User: The target is the bacterial GlcG protein: MTQALLEAVLFAAQQEAQRQQLSITVTVVDTGGHVRALVRHEGCSYFALESSRLKAVTASQLRLPSHVVGELGQKFPALQASFATNPAISGLPGGFPLVWQNAVIGGVGIAGGNFEQDQAIGAACAAAIAQPTENGSAVQ

The starting design is an 81-residue minibinder: STPAETVRRARRAARAFVREYPEVFDQYGDGDALRRELREFLKNPLRRFILQVVLDNVDDAELIVDALARAAYPGPGDADD

Predicted complex (target, then binder):
């Protein structure tokens, strides 16, 4: 993950949080789950700090949005039981794998809003570095 | 169940999973890239357990890889079961 890609992710989180007038915490981790950046907005709760990090780690390590992890736990009791024993896993919305050039390069986690807001901001972060799809591009 | 029935169940479960979460799989560009990523992914026991459960308790790692890659990046004749 280059500095430019990291900054694009952080800028997307800031812009979306400002648009919604939210105080958030955003965490970005690399493919090892190690923190590359953590920004806690003024007034954002301390608990959002750990929550945003766990969402980012979950998405980076499991290569799944954290809400998908949570939905799988609801669908499959065996997964819920396994997730409950692993303190690094969060199934709460707001975590997204960061993908660049067809590979996961890390994860982002958003906390501080409600579940829909955290998910929307995380999706905007992932989209900020995503490659264009069929809409107006020569993808073949 | 028979080996052939196991393959059909795994492929059906993989298609359902990819259809429900296309954004998880559409980012790899092609099936060879996805197969490489899945083989590395499955080296971690928790990651492997997740996919084993989702694919209806399939134990065979190469069946998991093949079923998901076919579902996400179908070749000629792979579109249907």
């Amino acid at each position: 993950m280059t500095q430019a890609l990291l900054e694009a992710v952080l800028f997307a989180a800031q812009q979306e949080a400002q648009r919604q007038q939210l105080s958030i915490t955003v965490t970005v981790v690399d493919t090892g789950g190690h923190v590359r950046a953590l920004v806690r907005h003024e007034g954002c709760s301390y608990f959002a700090l750990e929550s945003s990090r766990l969402k980012a780690v979950t998405a980076s390590q499991l290569r799944l949005p954290s809400h998908v992890v949570g939905e799988l736990g609801q669908k499959f009791p065996a997964l819920q039981a396994s997730f409950a024993t692993n303190p690094a896993i969060s199934g709460l919305p707001g975590g997204f794998p960061l993908v660049w050039q067809n590979a996961v390069i890390g994860g982002v986690g958003i906390a501080g809003g409600n579940f829909e807001q955290d998910q929307a901001i995380g999706a905007a972060c992932a989209a900020a570095i995503a490659q264009p799809t069929e809409n107006g591009s020569a993808v073949q | 169940s028979t080996p052939a029935e196991t393959v059909r169940r795994a492929r059906r479960a993989a298609r359902a999973f990819v259809r429900e979460y296309p954004e998880v799989f559409d980012q790899y560009g092609d099936g060879d890239a996805l197969r490489r990523e899945l083989r590395e992914f499955l080296k971690n026991p928790l990651r492997r357990f997740i996919l084993q459960v989702v694919l209806d308790n399939v134990d065979d790692a190469e069946l998991i890889v093949d079923a998901l890659a076919r579902a996400a990046y179908p070749g000629p004749g792979d579109a249907d079961d």

Where do they meet?

Advisor: The site is largely helical. Binder helix 3 lays L46, F49, I50, V53 and V54 against a nonpolar surface that includes target L62, L72, F76, L79 and F83. Helix 2 faces target R63, while helix 1 and the following loop reach target L64, V68, E71, K75 and V99. All structures and binding effects here come from computation rather than experiment.

User: Call the best design so far the template. What do the mutations D26→N and E40→D do to it?

Advisor: Computed binding goes up, and this variant becomes the template. In helix 2, D40 forms a salt bridge with target R63 that E40 lacks. Loop position 26 has no lasting contact before or after. The bridge may help, but the two mutations' effects cannot be separated.

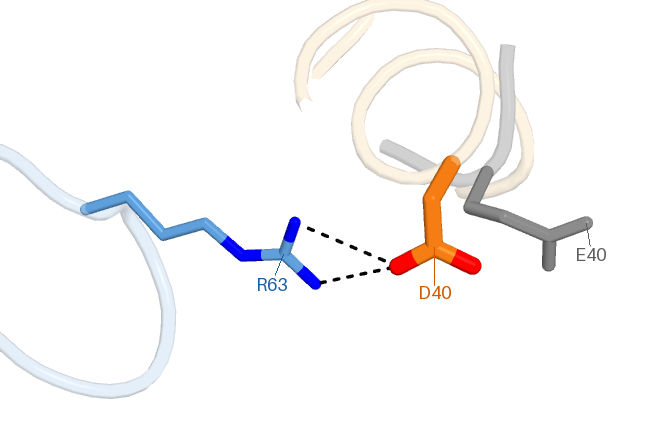
E40→D is shown beside target R63, with the old side chain gray, the new one orange and the target's residues blue. The close-ups each come from a single predicted structure, whose polar contacts are dashed; the description keeps to bonds found in a majority of the models.

User: What about F49→G in helix 3?

Advisor: The ranking hardly moves, so F49 stays. Its ring rests on target A78 and L79, whereas glycine only grazes L79, and binder Y21 loses a hydrogen bond to target K75. The contacts do not explain why these losses cost so little.

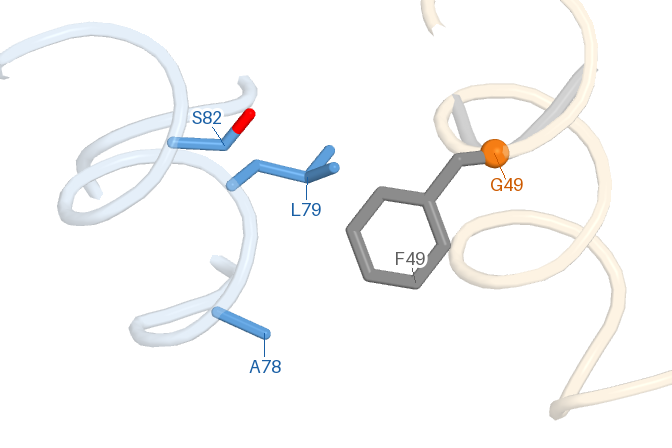
F49→G is shown with target A78, L79 and S82.

User: And Y21→R, in the loop after helix 1?

Advisor: Predicted affinity falls sharply. Tyrosine lies against target V68 and E71 and hydrogen-bonds to E71 and K75. Arginine keeps the V68 contact and forms a salt bridge with E71, but gives up the packing on E71 and the bond to K75. Charge pairing alone apparently cannot replace the ring and its hydroxyl.

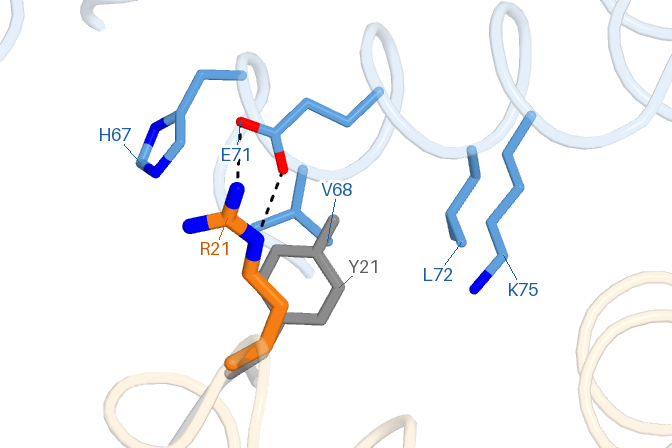
Y21→R appears among target V68, E71 and K75.

User: How does E23→Q fare?

Advisor: Computed binding is essentially unchanged, and the template keeps E23. Either side chain only brushes target H67 and V68, so the charge at this loop position seems to matter little here.

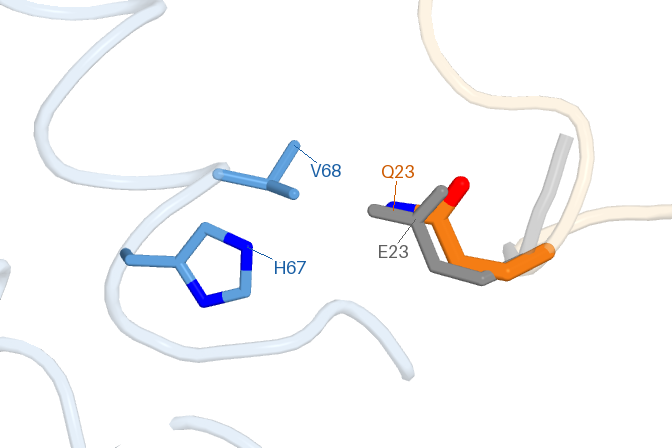
E23→Q is drawn next to target H67 and V68.

User: What happens with Y21→K and V53→L together?

Advisor: This variant ranks about level with the template, and neither mutation is kept. Like arginine, K21 touches target V68 and pairs with E71, without tyrosine's bond to K75. In helix 3, L53 covers target F76 and L79 as valine does. Nearby, binder F17 and V24 shift onto target V68, and binder E20 loses its salt bridge to K75. Lysine may be better tolerated than arginine, or the larger leucine may offset a loss.

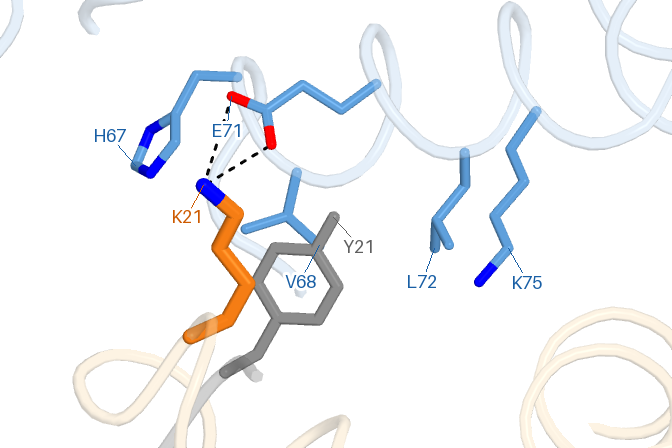
Y21→K is shown with target V68, E71 and K75.

User: What about Y28→L with L46→N?

Advisor: The modelled interaction gets weaker. Loop residue Y28 leans on target V104, while leucine only skims N102 and A103. In helix 3, L46 lightly touches target residues including L62 and I89, and the polar asparagine holds no contact. Both mutations remove nonpolar contact, so either could be responsible.

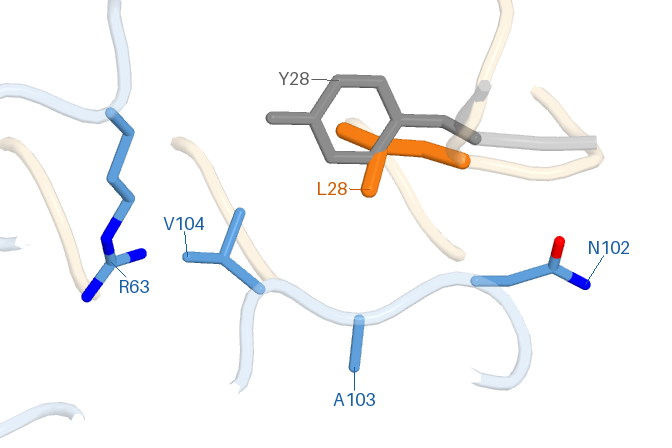
Y28→L appears beside target N102, A103 and V104.

User: And D30→N with D40→L?

Advisor: Predicted affinity rises, and both mutations enter the template. Loop residue N30 just reaches target N102, where D30 has no stable contact. L40 gives up the salt bridge to target R63, so that bridge appears dispensable. Elsewhere, binder E23 gains a hydrogen bond to target H67, and binder V24 and Y28 settle onto target V68 and V99, respectively. A better seated loop may explain the gain, though neither mutation can be credited alone.

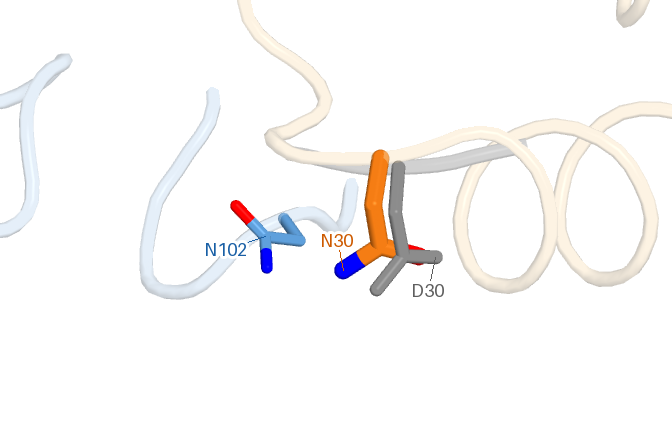
D30→N is drawn with target N102.

User: What does E37→R do in helix 2?

Advisor: It ranks lower. E37 forms a salt bridge with target R63 and touches A103. Arginine keeps the A103 contact and hydrogen-bonds to the backbone of target N102, but the bridge is gone. Replacing R63's negative partner with a positive charge probably outweighs the new bond.

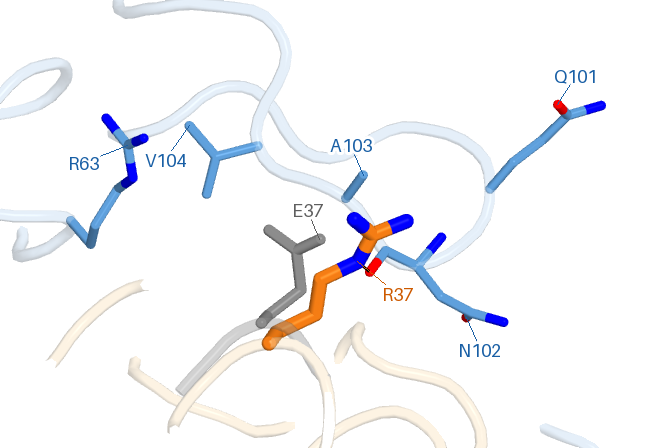
E37→R is shown with target R63, N102 and A103.

User: How about V24→F in the loop?

Advisor: Computed binding goes down steeply. Valine sits against target L64 and V68, and phenylalanine adds P65. However, binder Y21 loses its packing on target E71, binder E23 its bond to H67, and binder Y28 its contact with V99. The bulky ring may push the surrounding loop out of place.

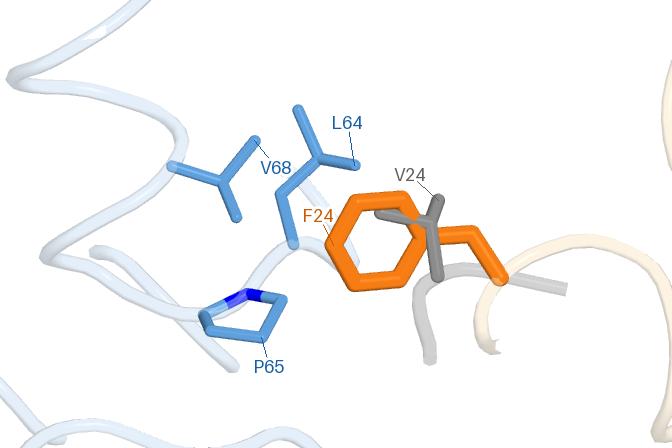
V24→F appears against target L64, P65 and V68.

User: What comes of Y28→F with F41→V?

Advisor: Predicted affinity holds about steady, leaving the template as it is. F28 retains tyrosine's contacts with target V99 and V104 and its backbone hydrogen bond to N102, and also packs against N102. In helix 2, F41 covers target L62 and R63, while the smaller valine reaches only R63. The mutations could each be neutral, or they could cancel.

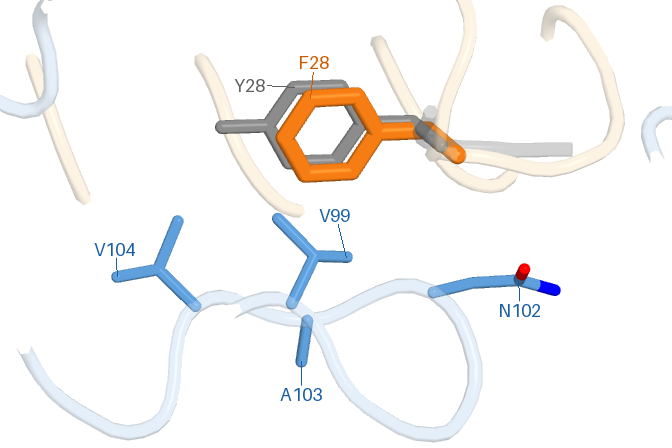
Y28→F is drawn among target V99, N102, A103 and V104.

User: And E37→D with V54→A?

Advisor: The pair is computed to be strongly unfavorable. D37 still pairs with target R63 but loses A103. In helix 3, V54 rests on target L72, which alanine scarcely reaches. Binder Y28 also loses its V99 contact and its backbone bond to N102, and binder I50 leaves target L64. Shortening both side chains seems to loosen the interface, with each one's share unknown.

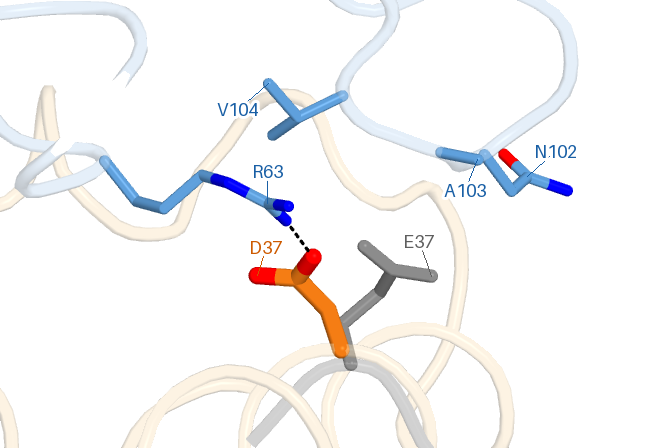
E37→D is shown near target R63 and A103.

User: What about V24→I with R36→D?

Advisor: This variant ranks far lower. Like phenylalanine, I24 adds target P65 to valine's contacts, and again binder E23 loses its bond to H67 and binder Y28 leaves V99. The repeated pattern suggests little spare room at position 24. Position 36 in helix 2 has no lasting target contact either way, but its charge reversal could also contribute.

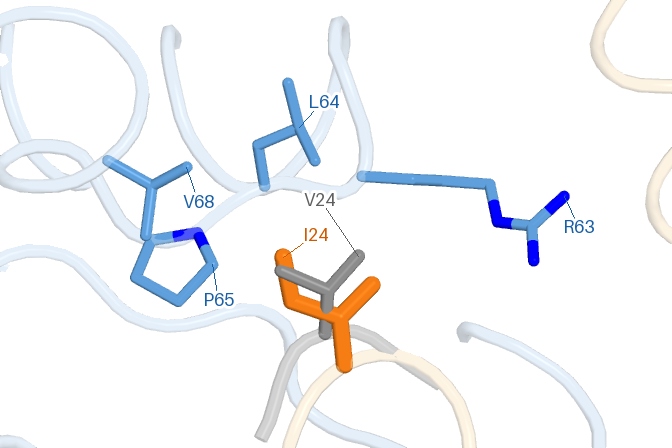
V24→I appears with target L64, P65 and V68.

User: How does Q27→Y in the loop do?

Advisor: The modelled interaction is about as strong as before, so Q27 remains. Glutamine touches target V99, and tyrosine adds V104 and a backbone hydrogen bond to N102. Meanwhile, binder Y21, E23 and V24 lose contacts with target E71, H67 and V68, respectively. Gains in one part of the loop may balance losses in another.

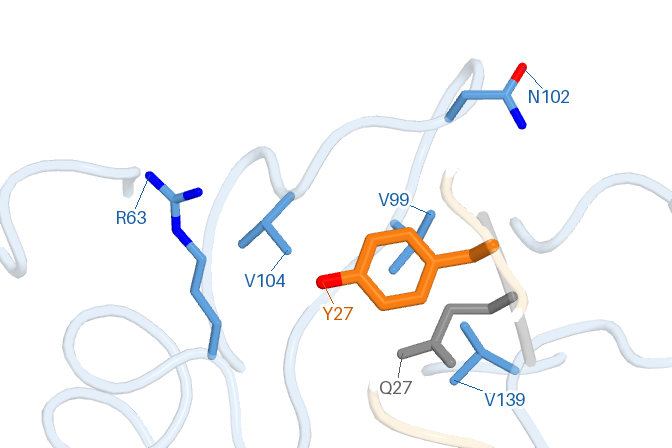
Q27→Y is drawn beside target V99, N102 and V104.

User: What does Y28→F do by itself?

Advisor: Predicted affinity falls. Phenylalanine keeps target V104 and the backbone bond to N102, but here loses V99. The hydrogen bonds from binder Y21 and E23 to target K75 and H67 also disappear, so the hydroxyl may help position the loop. This suggests that F41→V compensates for Y28→F in the earlier pair.

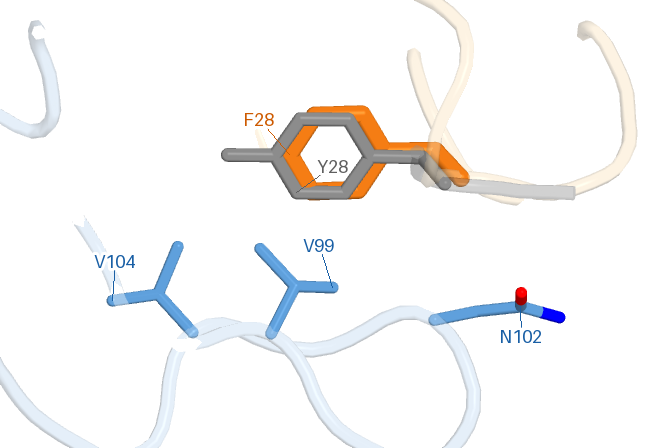
Y28→F is shown with target V99, N102 and V104.

User: And F41→R?

Advisor: The modelled interaction gets stronger, and R41 joins the template. Phenylalanine lies against target L62 and R63. Arginine lets go of L62, but still runs alongside R63 and hydrogen-bonds to its backbone. A long side chain with a donor at its tip seems to suit this spot, despite the two positive charges.

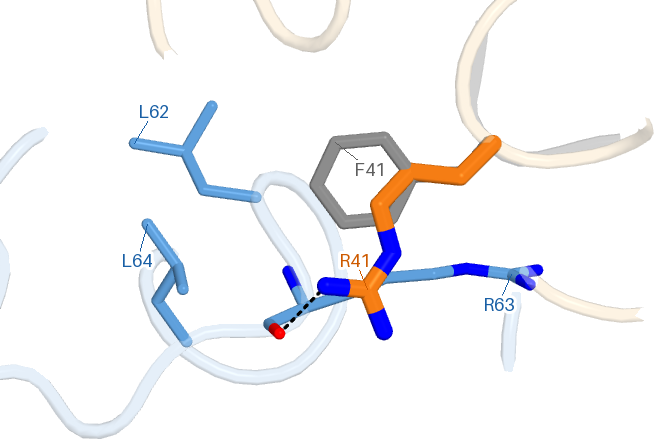
F41→R appears alongside target L62, R63 and L64.

User: What about G29→A with E37→F?

Advisor: Computed binding goes down a long way. In the loop, A29 makes a backbone hydrogen bond to target N102, which glycine only grazes. F37 packs against target R63 and V104 but cannot form glutamate's salt bridge. Binder Y28 loses its bond to N102 and its contact with V104, and binder R41 loses its bond to R63. The missing bridge is a plausible cause, as with E37→R, though alanine may also disturb the loop.

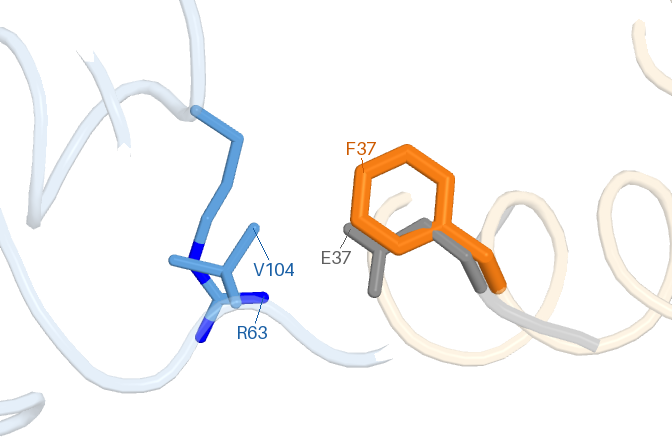
E37→F is drawn with target R63 and V104.

User: How does R41→K compare?

Advisor: It ranks lower. Lysine keeps the positive charge and the hydrogen bond to the backbone of target R63, but no longer packs against that residue. Arginine's advantage therefore seems to involve the contact offered by its longer, flat-ended side chain.

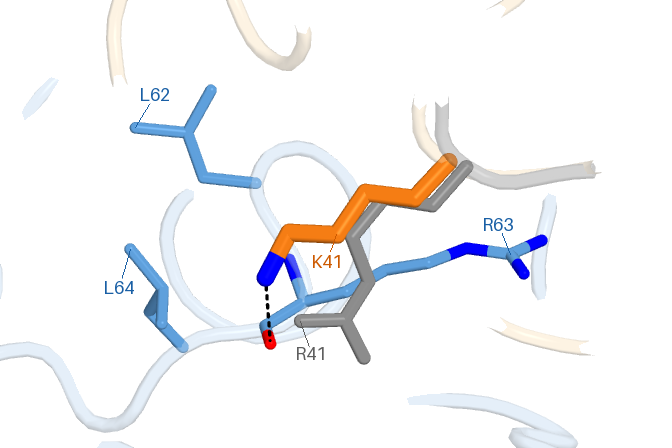
R41→K is shown beside target L62, R63 and L64.

User: And Y28→F with R41→Y?

Advisor: Predicted affinity falls markedly. Y41 touches target L62 and R63 and hydrogen-bonds to the backbone of L62 instead of R63. F28 keeps only target V104, losing V99 and N102, while binder E23 and V24 lose their contacts with H67 and V68. Y28→F is unfavorable alone on the previous template, so the drop cannot be assigned wholly to Y41.

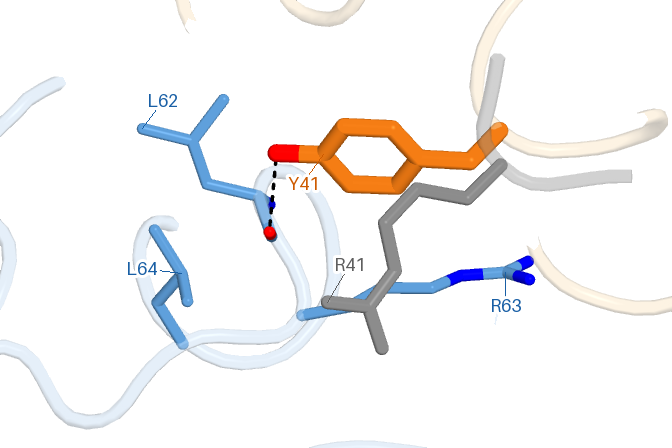
R41→Y appears with target L62, R63 and L64.

User: Which design is best overall?

Advisor: It is the template carrying D26→N, D30→N, E40→L (by way of aspartate) and F41→R. It ranks far above the start, and its interface is predicted with confidence.

Its sequence is: STPAETVRRARRAARAFVREYPEVFNQYGNGDALRRELRLRLKNPLRRFILQVVLDNVDDAELIVDALARAAYPGPGDADD

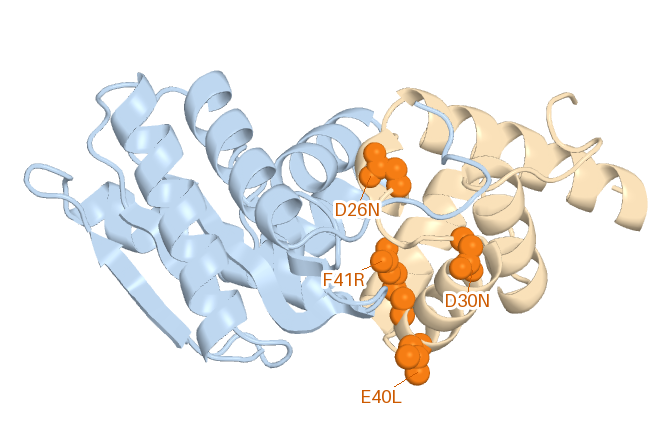
The whole final complex shows the target in pale blue and the binder in pale orange, with side chains that differ from the start as orange spheres.

User: What does this target want from a binder?

Advisor: The predictions favor a nonpolar face, with binder F17, L46, I50, V53 and V54 covering target L62, V68, L72, F76, L79 and F83. In the binder's loop, they favor tyrosine at 21 for target E71 and K75, a compact valine at 24 for L64 and V68, and tyrosine at 28 for V99, N102 and V104. Target R63 is best served by glutamate at 37 for its charge and arginine at 41 for packing and a backbone hydrogen bond. Uncharged residues at binder 26, 30 and 40 accompany gains, although only in paired mutations, while 23, 27 and 49 tolerate the replacements tried.

The predictions argue against arginine at 21, extra bulk at 24, replacing the tyrosine at 28, removing the acid at 37, shortening 37 and 54 together, and swapping arginine for lysine at 41. A new contact tends to be of little use when the neighboring loop loses its own.